Side-chain changes in a minibinder against Glycomyces EspC

The binder covered a long, mostly helical surface on the excreted virulence factor EspC (type VII ESX diderm) from Glycomyces, where nonpolar side chains lay alongside a few charged ones and a short loop. The binder itself had 81 residues arranged in three helices. Every structure and effect described here was predicted, and none came from a binding experiment.

Target sequence: MVVKIETDSIREGAQQLDAATEMVQGLFDQFKSSVEGLSDSFGGDMIGSLLDLAHQCCMEAIIECITTNIEDLGDYANSLRQIADDHDANDSEIERIFQRILAELGK

Starting binder sequence: SKIRELIRELEELLAELEAALKIAEDPKRRRLIEAHMGFTKGTIEVLKKAEKAEPEERLAVARAAEEVVKNYLESLEAVFN

Backbone model:
């Protein structure tokens, strides 16, 4: 049935979103580790202070952007799973009701 | 919005980096400033995409952010190695 096929696809999509989210987080943690301490190499003068400010502001902006997007992706994945679960439960309930009606008609 | 406020702050920072590039004479110093200008420009573009991203676009925004950081790290490695 088309509805059942779509719910399986929805769950697969949610799983792929979780995997991509974890991969992005892992890469970002690796990036933060790679730049740790490099700001000391920018120099102690006014230009060096400007470089350090640019580094920190950009990293913080990107971290906040990715964190917000990752949280939203997780919420959407959970919502997709709930939709798929609700559809599967409704299909089972409808079939059970139909079988009960058939039993009554055979009387 | 907070994203628009961040974009404005980064655009001011970019202007200060451009001014610093005009007065820096050391080639290594100039390359370091250019790396930070590239990082700042890329961050601004990511934030602009994030501001208008629909749910199906948010993974692409995260990957664009990854590419910006990756390019920045490569630029820094070229300066220090």
């Amino acid at each position: 049935m088309v509805v059942k096929i779509e719910t399986d696809s929805i769950r697969e999509g949610a799983q792929q979103l979780d995997a991509a989210t974890e991969m992005v987080q892992g890469l970002f943690d690796q990036f933060k580790s790679s730049v740790e301490g490099l700001s000391d190499s920018f120099g102690g003068d006014m230009i060096g202070s400007l470089l350090d400010l640019a580094h920190q502001c950009c990293m913080e902006a990107i971290i906040e952007c990715i964190t917000t997007n990752i949280e939203d992706l997780g919420d959407y994945a959970n919502s997709l799973r709930q939709i798929a679960d609700d559809h599967d439960a409704n299909d089972s309930e409808i079939e059970r009701i139909f079988q009960r009606i058939l039993a009554e008609l055979g009387k | 919005s907070k994203i628009r406020e961040l974009i404005r702050e980064l655009e001011e920072l970019l202007a200060e980096l451009e001014a610093a590039l005009k007065i820096a004479e050391d080639p290594k110093r100039r390359r370091l400033i250019e790396a930070h200008m590239g990082f700042t420009k890329g961050t601004i573009e990511v934030l602009k995409k994030a501001e208008k991203a629909e749910p199906e676009e948010r993974l692409a925004v995260a990957r664009a952010a990854e590419e910006v950081v990756k390019n920045y790290l490569e630029s820094l490695e070229a300066v220090f190695n």

Each mutant carried one new mutation in the binder and was compared with the baseline, meaning the best design up to that point.

Valine in place of Ala20, in helix 1, was predicted to leave binding about the same. The alanine had only grazed the target's Ile47 and Leu50, whereas valine rested against both. The added contact brought no clear benefit, and the starting design remained the baseline.

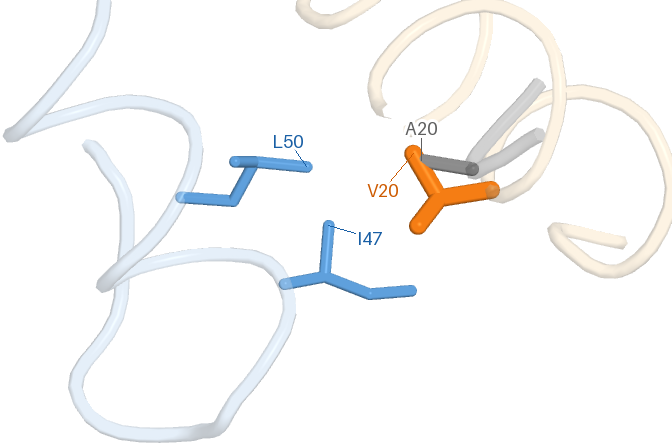
Valine (orange) in place of the binder's Ala20 (gray), with the target's Ile47 and Leu50 in blue. Here and below, any dashes link polar atoms that lie close in one sampled model; the text follows the consensus of the predictions, so the two can differ.

Glutamine in place of Glu66, in helix 3, was computed to be neutral. Glutamate had lain against the target's Leu27. Glutamine kept that contact, touched the target's Val24 and hydrogen-bonded to its backbone, but it still put a polar group among nonpolar side chains, which may explain the lack of gain.

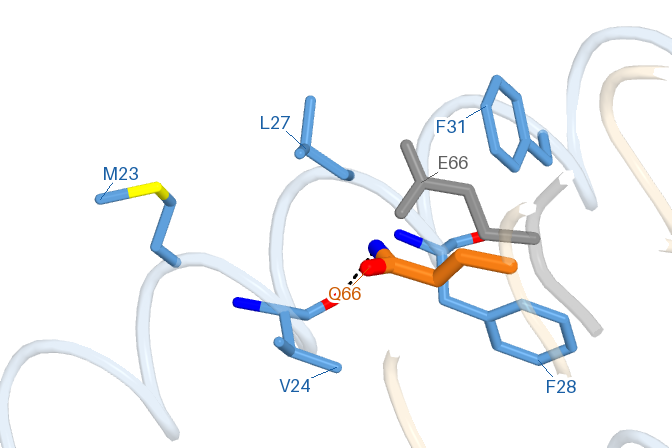
Glutamine in place of Glu66, near the target's Val24 and Leu27.

With valine in place of Phe39, in helix 2, the mutant was predicted to bind about as well as the baseline. The ring had covered the target's Cys58, Met59 and Ile62, of which valine reached only Cys58. The binder's Tyr72 picked up the contact with Met59, perhaps offsetting the loss.

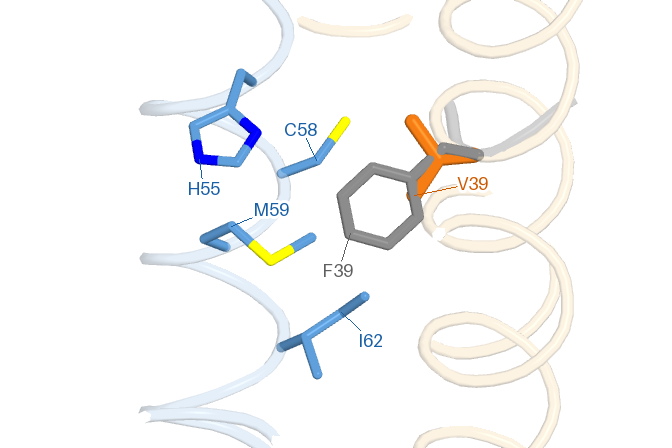
Valine in place of Phe39, with the target's Cys58, Met59 and Ile62.

Glutamine in place of Leu6, in helix 1, was predicted to strengthen binding. Leucine had scarcely reached the target's Ala61, while glutamine formed a hydrogen bond with the target's Glu64. An amide can donate a hydrogen bond to a carboxylate, so it probably suited this spot better, although several contacts elsewhere also shifted. This mutant became the baseline.

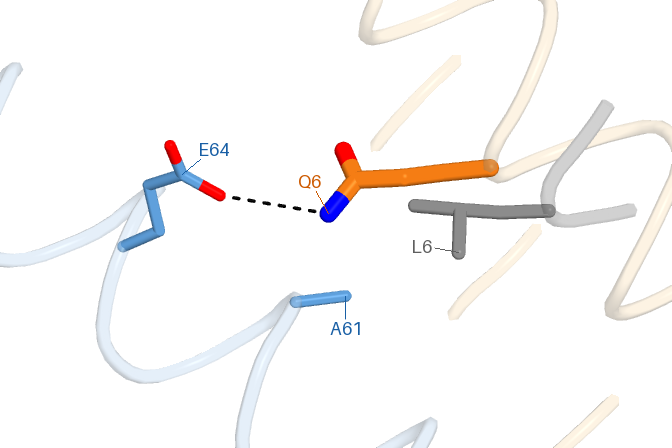
Glutamine in place of Leu6, beside the target's Ala61 and Glu64.

Leucine in place of Phe80, at the end of helix 3, was expected neither to help nor to hurt. Both side chains leaned on the target's Ser41, suggesting that this loop contact did not require a ring. The baseline kept its phenylalanine.

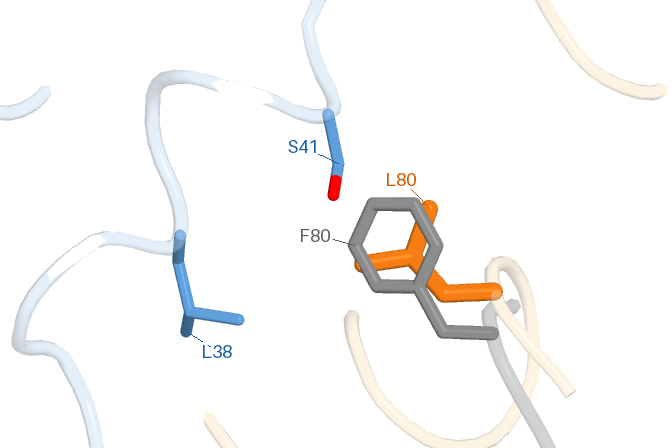
Leucine in place of Phe80, with the target's Leu38 and Ser41.

Isoleucine in place of Pro55, at the start of helix 3, was computed to be favorable. Proline had touched the target's Tyr76 and Ile97, and isoleucine lay against the target's Asp72 and Tyr76. The binder's Arg58 also gained a hydrogen bond to the target's Asn69, and the binder's Leu76 met the target's Leu38. The benefit may therefore have come partly from how the whole helix sat. Ile55 was carried forward with Gln6.

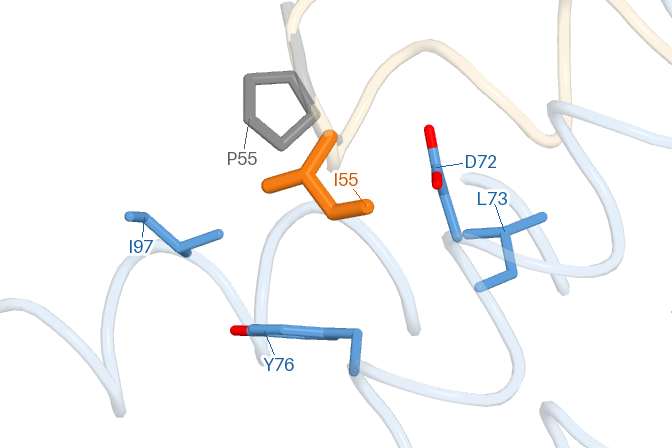
Isoleucine in place of Pro55, among the target's Asp72, Leu73, Tyr76 and Ile97.

Tyrosine in place of Arg63, in helix 3, made little difference to predicted binding. Arginine had only brushed the target's Ala20, Glu104 and Lys107. The ring settled on the target's Val24, apparently adding too little to matter, and was not retained.

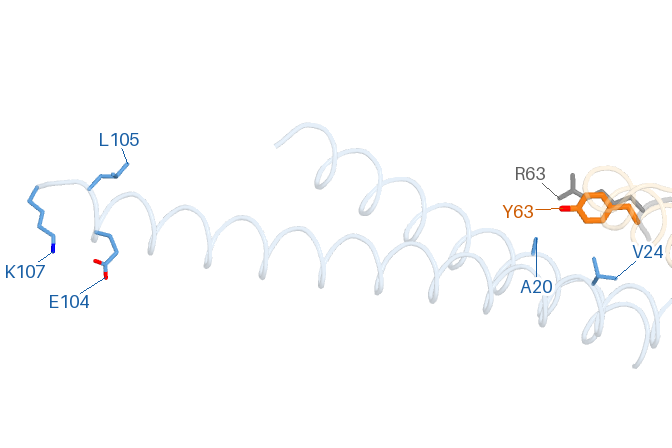
Tyrosine in place of Arg63, near the target's Ala20, Val24, Glu104 and Lys107.

Isoleucine in place of Gln6 was predicted to weaken binding. The hydrogen bond to the target's Glu64 disappeared, leaving a glancing contact with the target's Ala61, much as with the original leucine. Two nonpolar residues had now fared worse than glutamine, which pointed to the polar contact as the useful feature. Gln6 stayed.

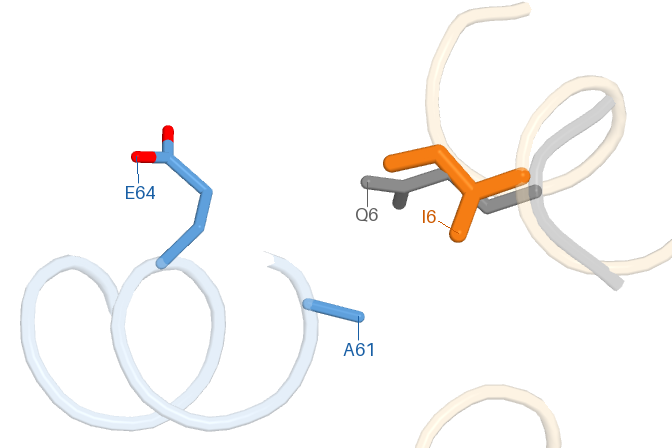
Isoleucine in place of Gln6, beside the target's Ala61 and Glu64.

Leucine in place of Thr43, in helix 2, was computed to have little effect. Both residues sat on the target's Cys58 and Ile62, so the larger side chain found no new partner. Contacts elsewhere were both gained and lost, and the baseline stood.

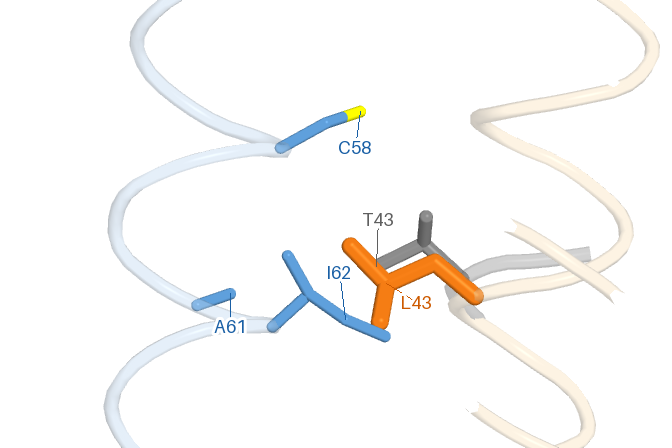
Leucine in place of Thr43, with the target's Cys58 and Ile62.

The mutant with glutamate in place of Arg29, in helix 2, was predicted to bind no better or worse. Arginine had formed a salt bridge with the target's Asp45 and a hydrogen bond to the backbone of the target's Phe42. Glutamate lost both and brought a like charge near Asp45, keeping only the contact with the target's Ile47. The contacts did not explain why this was tolerated, and arginine remained.

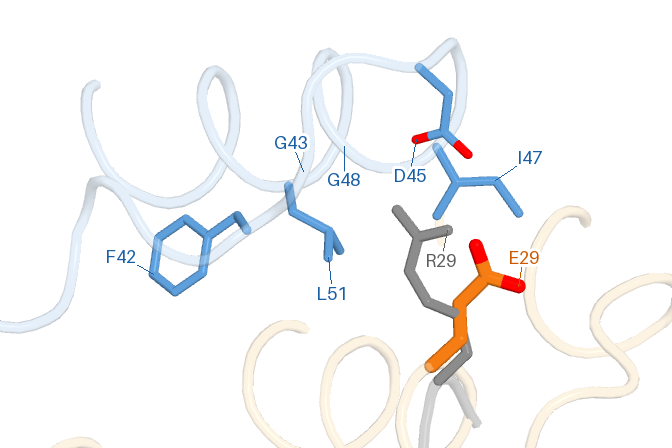
Glutamate in place of Arg29, near the target's Phe42, Asp45 and Ile47.

Leucine in place of Phe39 was computed to be unfavorable. It touched the target's Cys58 and Met59, just as phenylalanine did in this baseline, and the binder's Tyr72 again reached Met59. However, the binder's Arg58 lost its hydrogen bond to the target's Asn69, and the binder's Leu76 left the target's Leu38. Since the smaller valine had been tolerated on an earlier baseline, neither size nor the local contacts accounted for the result. Phe39 was kept.

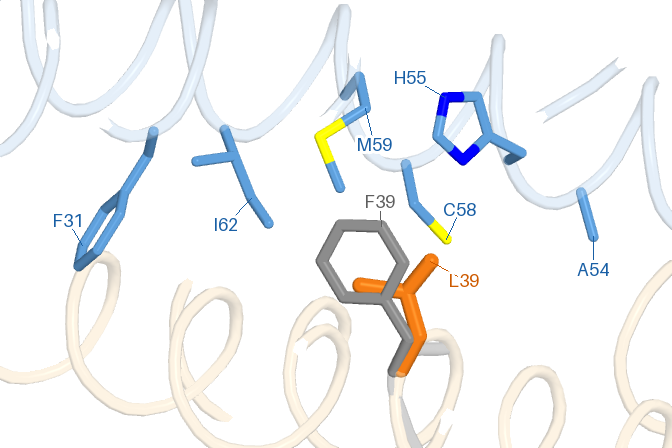
Leucine in place of Phe39, with the target's Cys58, Met59 and Ile62.

With leucine in place of Glu66, the mutant was predicted to bind better. Where glutamate had contacted only the target's Leu27, leucine nestled among the target's Val24, Leu27, Phe28 and Phe31. Glutamine had removed the charge without benefit, so the gain probably came from covering this patch with a nonpolar side chain. The binder's Arg29 and Arg58 each lost a hydrogen bond, but Leu66 still joined Gln6 and Ile55 in the baseline.

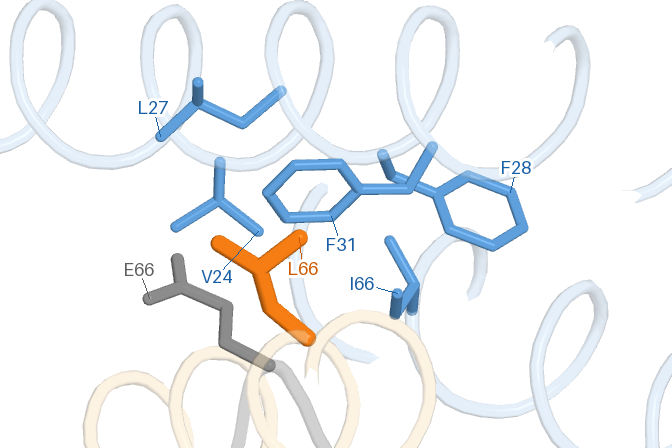
Leucine in place of Glu66, among the target's Val24, Leu27, Phe28 and Phe31.

Methionine in place of Leu59, in helix 3, was expected to leave binding essentially unchanged. It kept leucine's contacts with the target's Ala20, Leu73 and Leu105, and traded the target's Glu104 for Thr21. The two nonpolar residues seemed to do the same job, and leucine stayed.

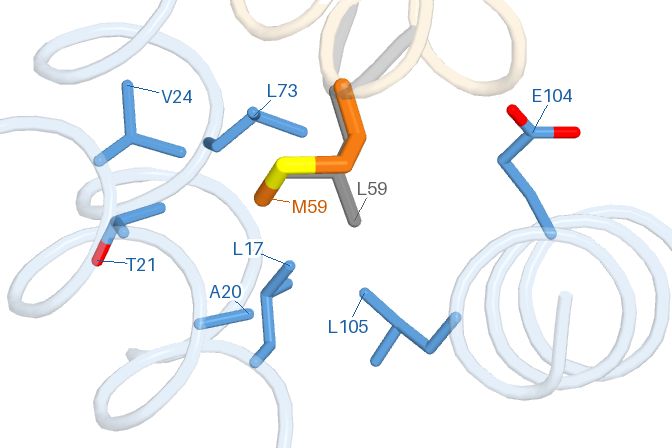
Methionine in place of Leu59, with the target's Ala20, Thr21, Leu73, Glu104 and Leu105.

Lysine in place of Leu66 was predicted to weaken binding greatly. Of leucine's partners on the target, only Leu27 remained. The binder's Val69, Lys70 and Tyr72 also lost their contacts with the target's Phe28, Phe31 and Val35, respectively. A charged amine is costly to bury, and it probably loosened this stretch of helix 3 from the nonpolar surface. The baseline retained leucine.

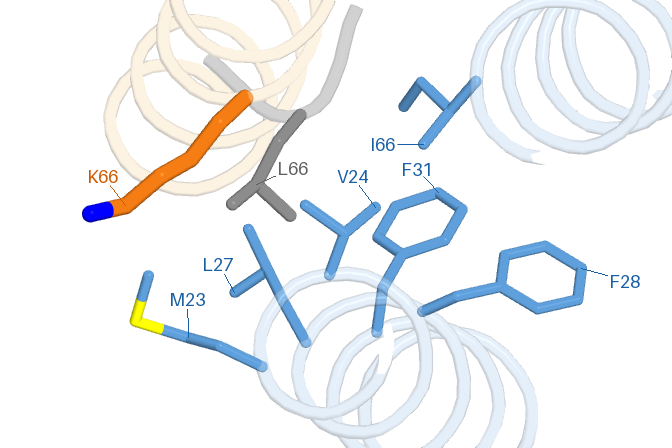
Lysine in place of Leu66, near the target's Val24, Leu27, Phe28 and Phe31.

Methionine in place of Glu9, in helix 1, was computed to be neither favorable nor unfavorable. Glutamate had no consistent partner, while methionine reached the target's Cys57. That contact apparently added little, and the mutation was not carried forward.

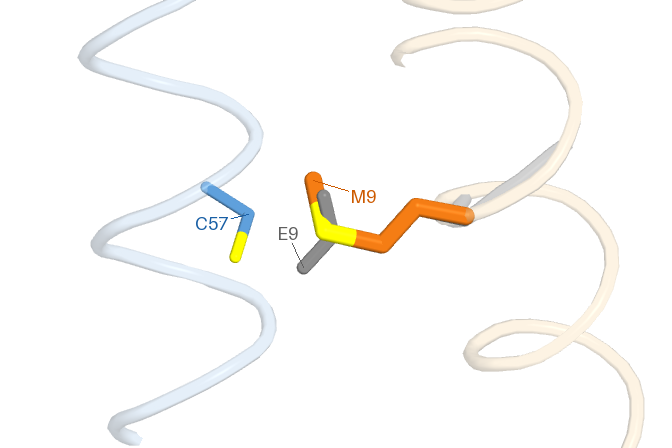
Methionine in place of Glu9, beside the target's Cys57.

Lysine in place of Arg29 left predicted binding about where it was. It preserved the salt bridge with the target's Asp45 and the contact with the target's Ile47, as suited an exchange between two long, positive side chains. The binder's Ala20 lost touch with Ile47, and the baseline did not change.

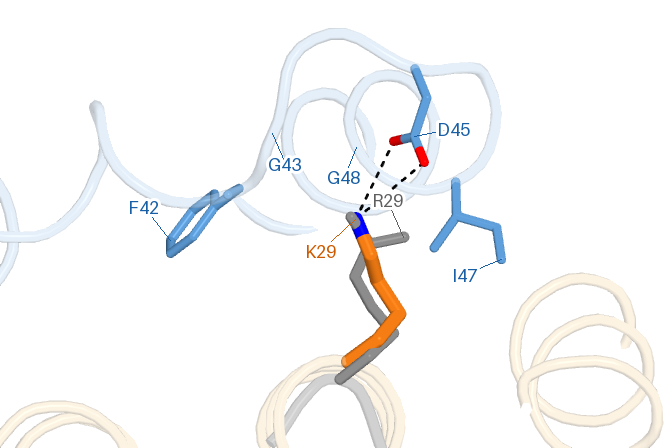
Lysine in place of Arg29, near the target's Asp45 and Ile47.

The best design overall carried glutamine in place of Leu6, isoleucine in place of Pro55 and leucine in place of Glu66. It was predicted to bind far better than the starting design, and its interface was modelled with confidence.

Final binder sequence: SKIREQIRELEELLAELEAALKIAEDPKRRRLIEAHMGFTKGTIEVLKKAEKAEIEERLAVARAALEVVKNYLESLEAVFN

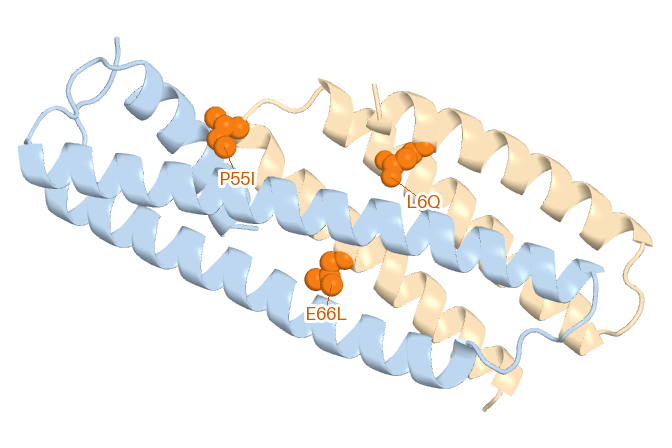
The final complex, with the target in pale blue, the binder in pale orange and the binder's Gln6, Ile55 and Leu66 as orange spheres.

Taken together, the predictions favored a binder whose helix 3 presented a nonpolar face to the target. Leucine at binder position 66 covered the target's Val24, Leu27, Phe28 and Phe31, with the binder's Val69 and Leu73 continuing that face, and isoleucine was preferred to proline at position 55, by the target's Tyr76. On helix 1, they favored glutamine at position 6, where it could hydrogen-bond to the target's Glu64. Helix 2 lay across the target's Phe42, Leu51, Cys58 and Ile62, though no mutation tried in that helix was expected to help.

The predictions argued most strongly against lysine at binder position 66, where glutamate and glutamine also offered less than leucine. They further disfavored leucine or isoleucine at position 6 and leucine at position 39. Positions 9, 20, 29, 43, 59, 63 and 80 tolerated the substitutions tried, so an extra contact or a salt bridge was not by itself a sign of stronger predicted binding.